# Mutating a nanobody against a Methanolobus DUF4258 protein

The target was a DUF4258 domain-containing protein from the archaeon Methanolobus, possibly a single domain of it.

Target sequence: MGKSDLKHIQDMIIQDKFIVSDHARTRMFQRNVTTDELIKAVNNSSIIEEYPDDRPCPSVLLLGFVNNEAFHVVVADCTDHARIITVYYPAKDKWIENKIRVDDK

Starting nanobody: EVKLVESGGGLVQPGGSLRLSCAASGSLSIFLDIGWYRQTPGKQRDLVADILNGVNLDYGDSVKGRFTISRDNTKNTVYLQMNSLKPEDTAVYYCYGLKRNGNEYWGQGTQVTVSS

Predicted complex (target, then binder):
């Protein structure tokens, strides 16, 4: 299958063609991250991992920024809309430069 | 279907400690997110601590430095070590799991009460 396209995902987010999962919404509330800040983070992001076997839609891990802090967004590319599956601030001891996963074992 | 069962709640004095356990009926590796939320009456459930996307540990701001999440994959169990407990930590604590397909799993909750 084709690879997820960052520009396409960003376009869907800008056009309000996206759904925020309950999980992601809860995380945003806990961290005081607004929808506008989420949109900005996606618009200034890069794909750092791909999950092509995710169902129902393939997903990617984006590295973006909220108020100059590195921010991870797991987003599914469902072709006609995006799904924000979860969000979090990467832990310094688990990610090299916020983008390369450190293997615990 | 996967079940999550909490244990370890109770009544404790301020400054005390408790250790919560969450036993899963299957492998923890099926979860995109596995961890702990807490809820006081009339409020939404708040993140306490979790292990997210396989490795990323996160903590609620009010518990960081005092609470530690850990897991034992051979026992399919997630732990929450709660130290330096305060009255504002009083809540029902829920074990929570999220699979990548979006299915959510909640334990039944265990009460933690911090009071003199």
């Amino acid at each position: 299958m084709g690879k997820s396209d960052l520009k396409h995902i960003q376009d869907m987010i800008i056009q309000d063609k996206f759904i925020v999962s309950d999980h992601a919404r809860t995380r945003m509330f806990q961290r005081n991250v607004t929808t506008d800040e989420l949109i900005k983070a996606v618009n200034n992001s890069s794909i750092i991992e791909e999950y092509p076997d995710d169902r129902p839609c393939p997903s990617v891990l984006l590295l973006g920024f909220v108020n100059n802090e590195a921010f991870h967004v797991v987003v599914a590319d469902c072709t006609d809309h995006a799904r924000i599956i979860t969000v979090y601030y990467p832990a310094k001891d688990k990610w090299i430069e916020n983008k390369i996963r450190v293997d615990d074992k | 279907e996967v079940k999550l069962v909490e244990s370890g709640g109770g009544l404790v004095q301020p400054g005390g400690s408790l250790r919560l356990s969450c036993a899963a009926s299957g492998s923890l590796s099926i979860f995109l997110d596995i961890g702990w939320y807490r809820q006081t009456p009339g409020k939404q459930r708040d993140l306490v601590a979790d292990i997210l996307n396989g490795v990323n540990l996160d903590y609620g701001d009010s518990v960081k430095g005092r609470f530690t999440i850990s897991r034992d994959n051979t026992k399919n169990t997630v732990y929450l070590q709660m130290n330096s407990l305060k009255p504002e930590d009083t809540a029902v604590y829920y074990c929570y799991g999220l699979k990548r397909n979006g299915n959510e799993y909640w334990g039944q909750g265990t009460q933690v009460t911090v009071s003199s």

The site on the target spanned a helix carrying His23, Arg27 and Arg31, strands carrying Tyr51, Thr86 and Tyr88, and loops carrying Asp54, Trp95 and Arg101. Numbering is sequential along each chain, with no antibody scheme applied.

Every structure and binding verdict here was a prediction from a modelled interface, not a measurement. In each trial, a script mutated the best nanobody so far, called the reference.

Trial 1. Asp33Asn changed a CDR1 residue that hydrogen-bonded to target His23 and formed a salt bridge with Arg27. Asn56Met, in CDR2, replaced hydrogen bonds to target Trp95 and the backbone of Tyr89 and Ala91. The predicted direction for binding was downward. Asn33 bonded to His23 and Thr86 without the salt bridge, while Met56 merely lay against the target loop. Either polar loss could have been responsible.

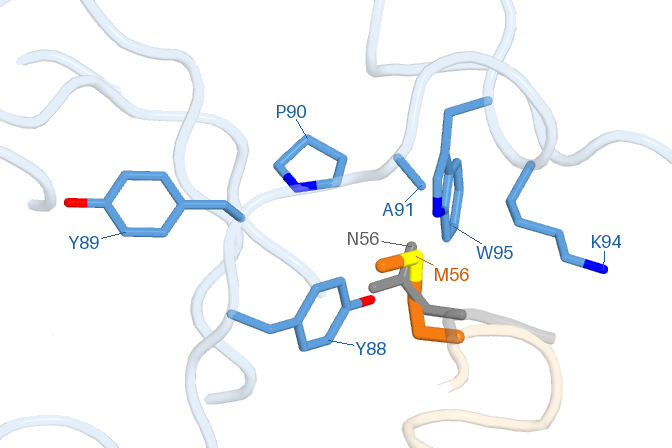
Asn56Met by target Tyr89, Ala91 and Trp95, with the old side chain gray, the new one orange and target residues blue. The close-ups each come from a single predicted structure, whose polar contacts are dashed; a bond that most other predictions lack is treated as absent in the text.

Trial 2. Asn53Trp replaced a CDR2 residue that hydrogen-bonded to target Tyr51 and Tyr88. Glu104Lys reversed a CDR3 charge that grazed target His23. The modelled interaction lost strength against the reference. Trp53 met both tyrosines, Trp95 and Arg101 but dropped the Tyr51 bond, and Lys104 stayed peripheral. The bulky ring or the reversed charge may have fitted poorly.

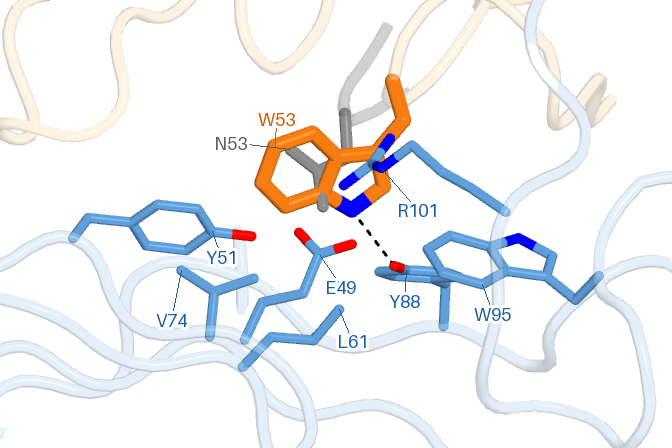
Asn53Trp among target Tyr51, Tyr88, Trp95 and Arg101.

Trial 3. Asn53Leu altered the same tyrosine-binding residue, while Glu104Gln neutralized the acid near target His23. Basically, the pair left predicted binding where it was, and the reference stayed. Leu53 rested against target Tyr51, Leu61 and Tyr88 and kept its backbone bond to Arg101. Gln104 had no lasting contact. Hydrophobic packing from a side chain near asparagine's size perhaps offset the lost hydrogen bonds.

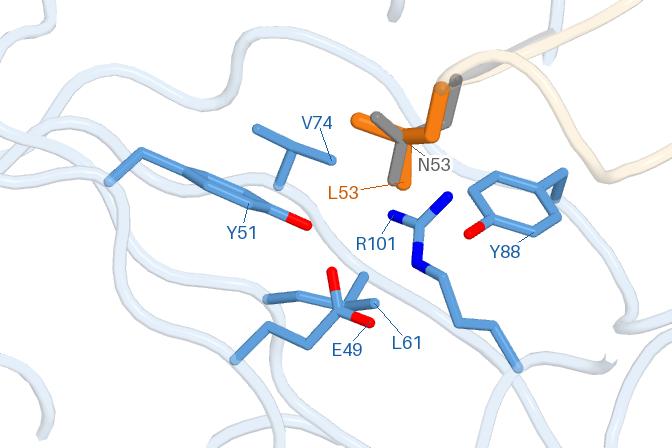
Asn53Leu beside target Tyr51, Leu61 and Tyr88.

Trial 4. Asp58Pro removed a CDR2 salt bridge to target Arg31, and Tyr96Asn removed a CDR3 ring lying against target His23. The predicted interface was far worse than the reference's. The variant could not be placed reliably, so its contacts were unknown. Giving up two holds on the same helix was a plausible cause.

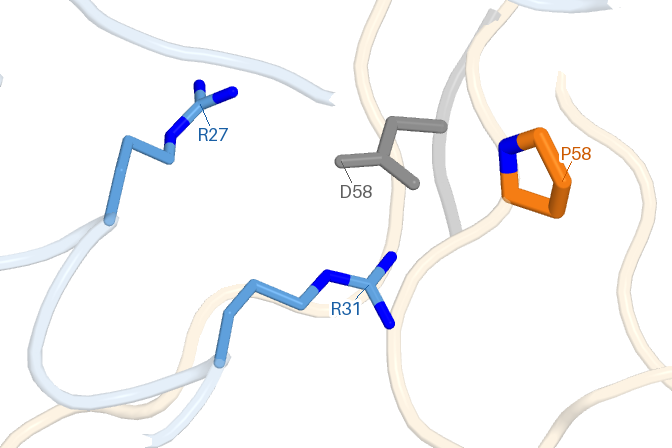
Asp58Pro, laid onto the earlier design's pose, near target Arg27 and Arg31.

Trial 5. Val55Asn changed a CDR2 residue resting on target Lys94 and Arg101. Asn101Gln lengthened a CDR3 residue that brushed target Arg55. For predicted binding, the direction was upward, and this became the reference. Asn55 hydrogen-bonded to target Arg101 and the Lys94 backbone, while Gln101 reached the backbone of target Cys57. Binder Asp33 lost its Arg27 salt bridge but bonded to Thr86. Either new amide could have helped.

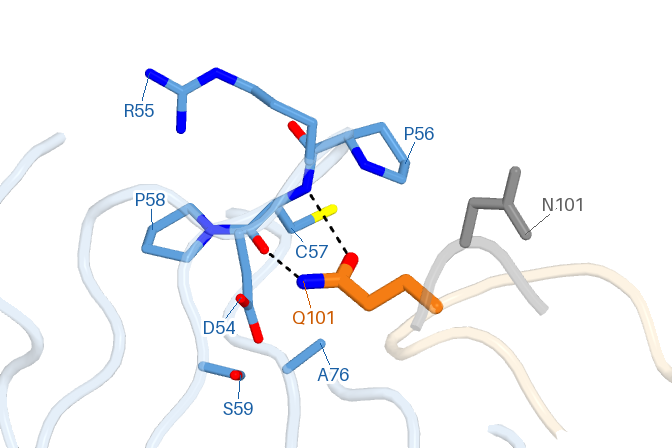
Asn101Gln beside target Arg55, Pro56, Cys57 and Ala76.

Trial 6. Asn56Ala trimmed the residue bonded to target Tyr89, Ala91 and Trp95. Tyr96Phe took the hydroxyl off the ring against target His23. The computed interaction was much weaker than the reference's. Phe96 still met His23, but Ala56 only skimmed Lys94. The missing hydrogen bonds at position 56 were the likelier cause, though the lost hydroxyl could have contributed.

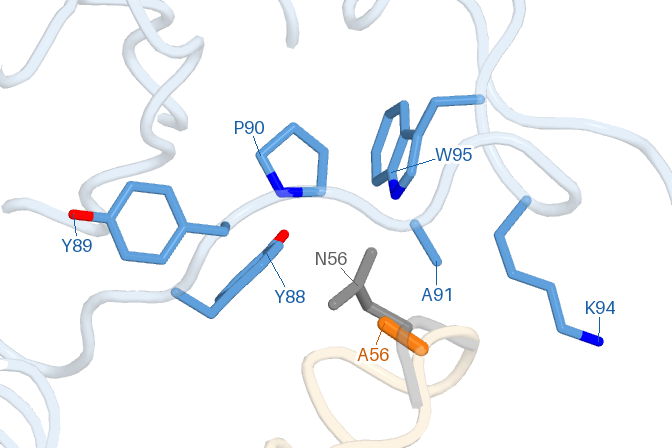
Asn56Ala near target Tyr89, Ala91, Lys94 and Trp95.

Trial 7. Asn53Asp put an acid at the position bonded to target Tyr51 and Tyr88, and Tyr96Arg replaced the ring against target His23. Together they pushed predicted binding sharply downward. The nanobody shifted, with Asp53 leaving the tyrosines for a salt bridge to target Arg101 and Arg96 finding no stable partner. Binder Arg71 also came near that arginine. One new ion pair apparently could not repay the losses and repulsion.

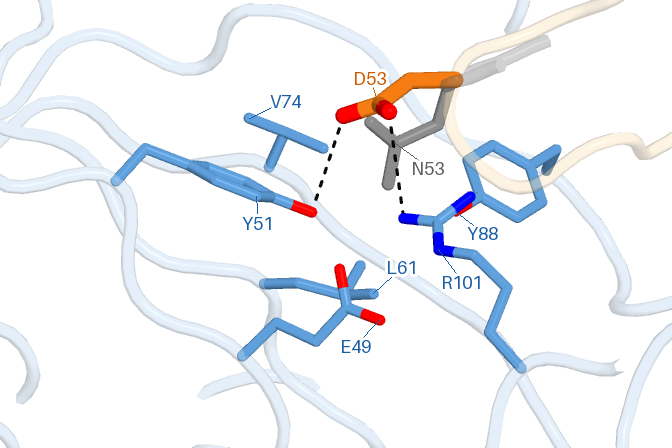
Asn53Asp near target Tyr51, Tyr88 and Arg101.

Trial 8. Leu52Pro changed a CDR2 residue touching target Arg27 and Tyr88. Asn55Gly removed the amide bonded to target Lys94 and Arg101. The modelled interface came out worse than the reference's. The pose moved, and although both new residues made backbone bonds to Lys94, binder Asn53 lost its bonds to both tyrosines. Rigid proline and flexible glycine may have reshaped the loop.

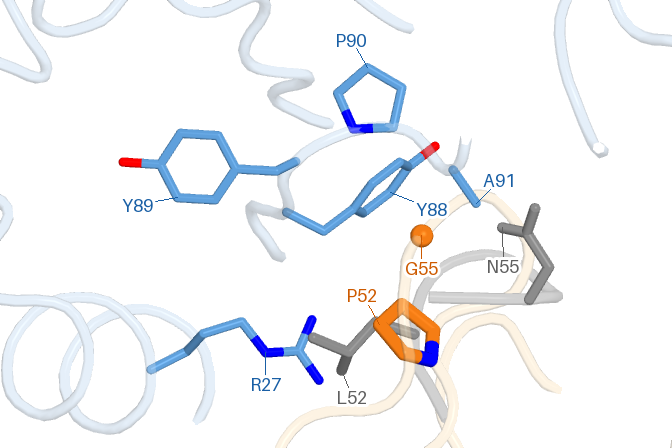
Asn55Gly and Leu52Pro near target Arg27, Tyr88 and Ala91, with the old binder laid onto the new pose.

Trial 9. Asp33Thr altered the residue bonded to target His23 and Thr86. Arg100Val, in CDR3, removed a salt bridge to target Asp54 and contact with Tyr51. The direction of predicted binding was steeply downward. No trustworthy pose emerged. Short, branched, neutral side chains presumably could not stand in for the two charged ones, but their effects were inseparable.

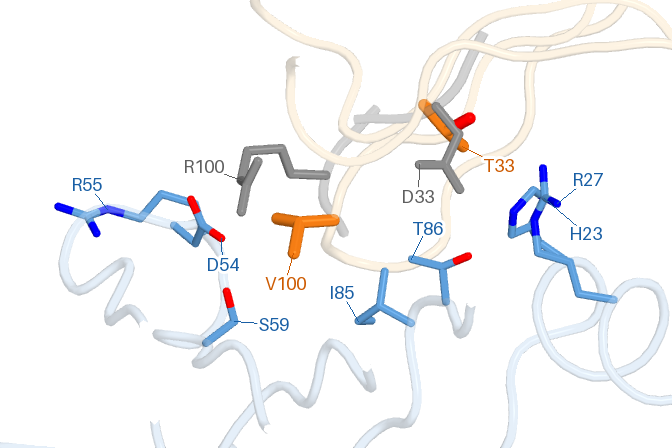
Arg100Val and Asp33Thr with target His23, Arg27, Asp54 and Thr86.

Trial 10. Gly54Glu added a side chain in CDR2 where the binder just brushed target Arg101. Arg100Met neutralized the partner of target Asp54. The predicted interaction weakened relative to the reference. Glu54 made no salt bridge, and Met100 touched Asp54 without pairing with it. The lost charge was a likely cause, though replacing glycine may also have strained the loop.

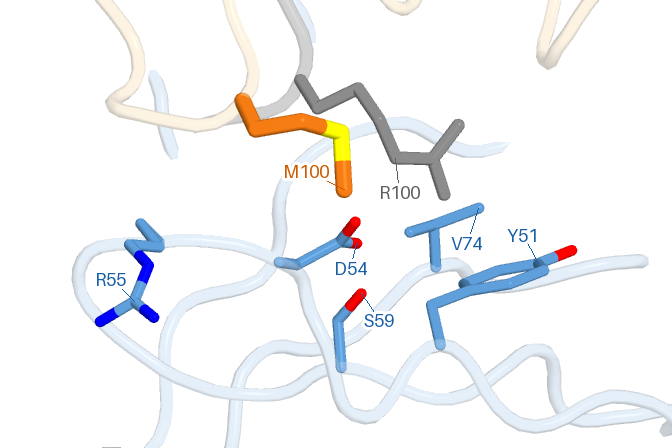
Arg100Met beside target Tyr51 and Asp54.

Trial 11. Asn53Thr changed the residue bonded to target Tyr51 and Tyr88, and Gly54Ala added a methyl group near target Arg101. Predicted binding fell a long way. Thr53 bonded to Arg101 but lost Tyr51, while Ala54 pressed on Trp95 and Arg101. Binder Asn55 lost its hold on Lys94 and Trp95, suggesting that one or both mutations disturbed the CDR2 turn.

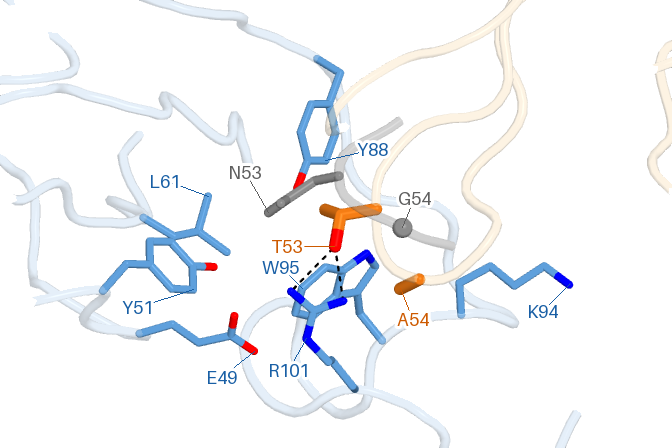
Asn53Thr and Gly54Ala near target Tyr51, Tyr88, Trp95 and Arg101.

Trial 12. Leu52Tyr enlarged the side chain between target Arg27 and Tyr88. Tyr59Glu changed a CDR2 residue whose backbone bonded to target Arg31. The computed interface was far poorer than the reference's. No dependable placement was found. The ring may have been too big for position 52, but the new acid could also have been responsible.

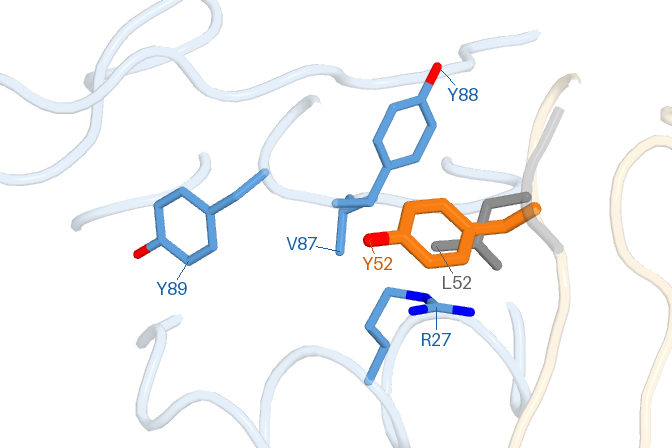
Leu52Tyr beside target Arg27 and Tyr88.

Trial 13. Asp33Glu lengthened the acid bonded to target His23 and Thr86. Asn56Thr altered the amide bonded to target Tyr89, Ala91 and Trp95. In summary, predicted binding went down. Glu33 kept its contacts and added a salt bridge to Arg27, whereas Thr56 held Trp95 but lost both bonds to the target backbone. Those bonds, also missing with methionine and alanine, seemed the likelier explanation.

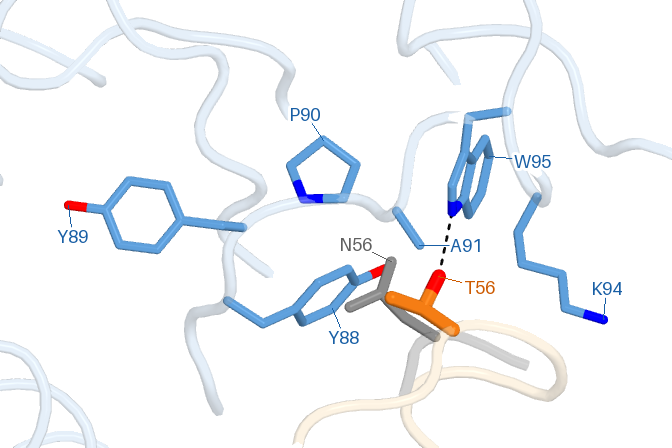
Asn56Thr by target Tyr89, Ala91 and Trp95.

Trial 14. Leu52Asp, made alone, put a charge on the residue touching target Arg27 and Tyr88. The modelled interaction lost strength against the reference. Asp52 formed a salt bridge with target Arg31, but the nanobody moved and its CDR1 lost contacts with Ile85 and Thr86. The acid seemed to draw the binder toward the helix at the strand's expense.

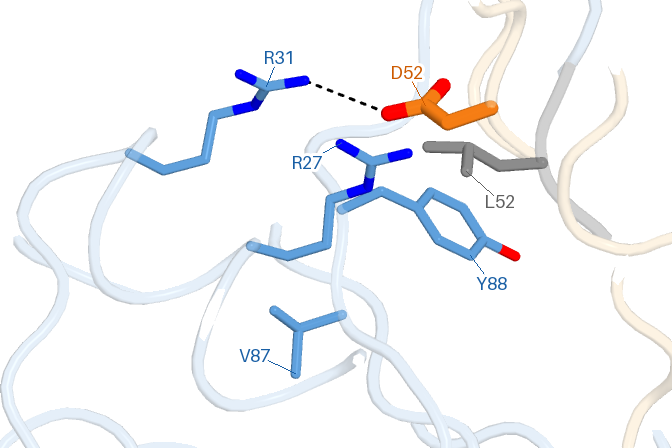
Leu52Asp near target Arg27, Arg31 and Tyr88.

Trial 15. Arg100Glu reversed the charge paired with target Asp54, and Gln101His replaced the amide bonded to the target's Cys57 backbone. Basically, the pair drove predicted binding far downward. His101 preserved the glutamine's contacts and added Ile85, but Glu100 lost Asp54 and Tyr51. Swapping attraction for possible repulsion was the more plausible cause.

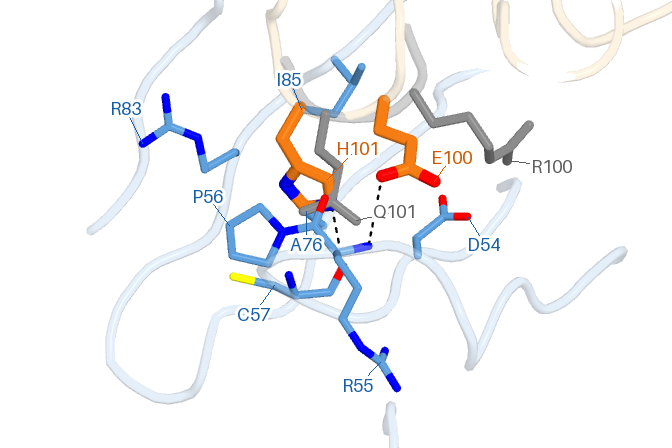
Gln101His and Arg100Glu near target Asp54, Arg55, Cys57 and Ile85.

Trial 16. Gln101Asn restored the starting residue in place of one touching target Arg55, Pro56, Cys57 and Ala76. Glu104Gly removed the side chain grazing target His23. The predicted interface was better than the reference's, and this variant took over. Asn101 made only faint contact and Gly104 nothing steady, so the contacts did not explain the gain. Glycine might have let CDR3 settle more easily, but neither mutation was tested alone.

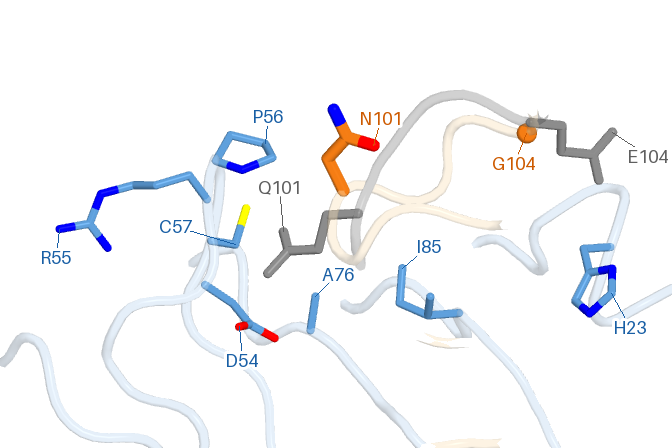
Gln101Asn and Glu104Gly with target His23, Arg55, Pro56 and Cys57.

Trial 17. Asp33Leu replaced the acid bonded to target His23 and Thr86. Asp58Gln neutralized a residue that now formed salt bridges with both target Arg27 and Arg31. The predicted direction was strongly downward. The model offered no reliable pose. Removing two acids opposite a basic helix probably cost too much electrostatic attraction.

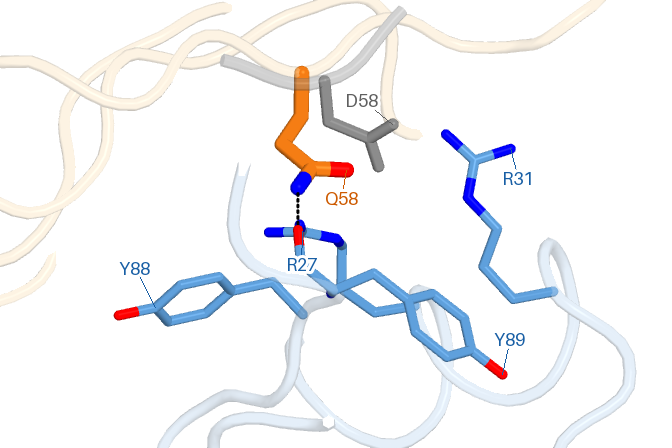
Asp58Gln beside target Arg27 and Arg31.

Trial 18. Leu52Val, alone, shortened the side chain touching target Arg27 and Tyr88. The computed interaction gained strength, making this the reference. Val52 kept Tyr88 and released Arg27, which regained its salt bridge with binder Asp33. Binder Tyr37 bonded to target His23, although Asp61 lost its pairing with Arg31. Valine probably made room for Arg27 without the displacement seen in the proline and aspartate variants.

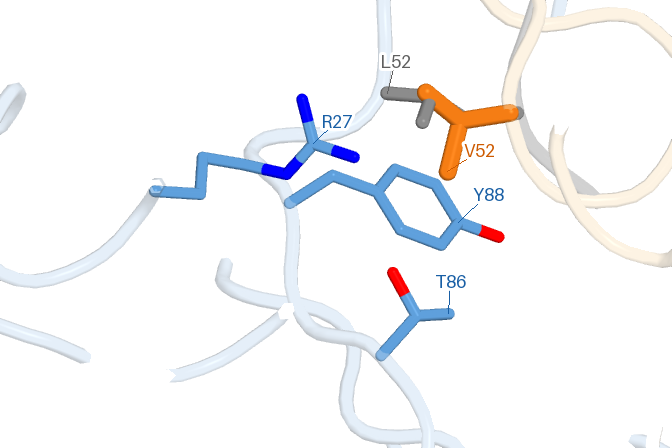
Leu52Val near target Arg27, Thr86 and Tyr88.

The best design overall came from trial 18 and carried Leu52Val, Val55Asn and Glu104Gly, with position 101 back at asparagine. It was predicted to bind far better than the start, with a confidently modelled interface.

Final nanobody: EVKLVESGGGLVQPGGSLRLSCAASGSLSIFLDIGWYRQTPGKQRDLVADIVNGNNLDYGDSVKGRFTISRDNTKNTVYLQMNSLKPEDTAVYYCYGLKRNGNGYWGQGTQVTVSS

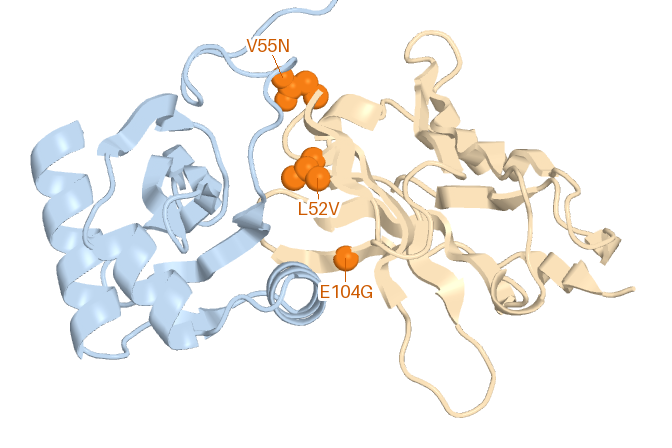
The final complex, with the target pale blue, the binder pale orange and side chains that differ from the start as orange spheres.

Against this target, the predictions favored matching charges. Binder Asp33, Asp50 and Asp58 faced the helix bearing His23, Arg27 and Arg31, while binder Arg100 paired with target Asp54. Binder Tyr37, Tyr96 and Leu98 surrounded His23, and Leu32 covered target Val74, Ile85 and Thr86.

In CDR2, they favored a small hydrophobic residue at 52 against target Tyr88, glycine at 54, and asparagines at 55 and 56 to hydrogen-bond with the target's loops. Position 53 suited asparagine, or possibly leucine, against the two tyrosines. In CDR3, the final design did without extensive contacts at 101 or a side chain at 104.

The predictions argued against an acid at 52 or 53, large rings at either position, and replacing Asp33, Asn56, Asp58, Tyr96 or Arg100. Most of that evidence came from paired mutations, and only position 52 was varied alone. A new salt bridge was no guarantee of better predicted binding when established contacts were lost along with it.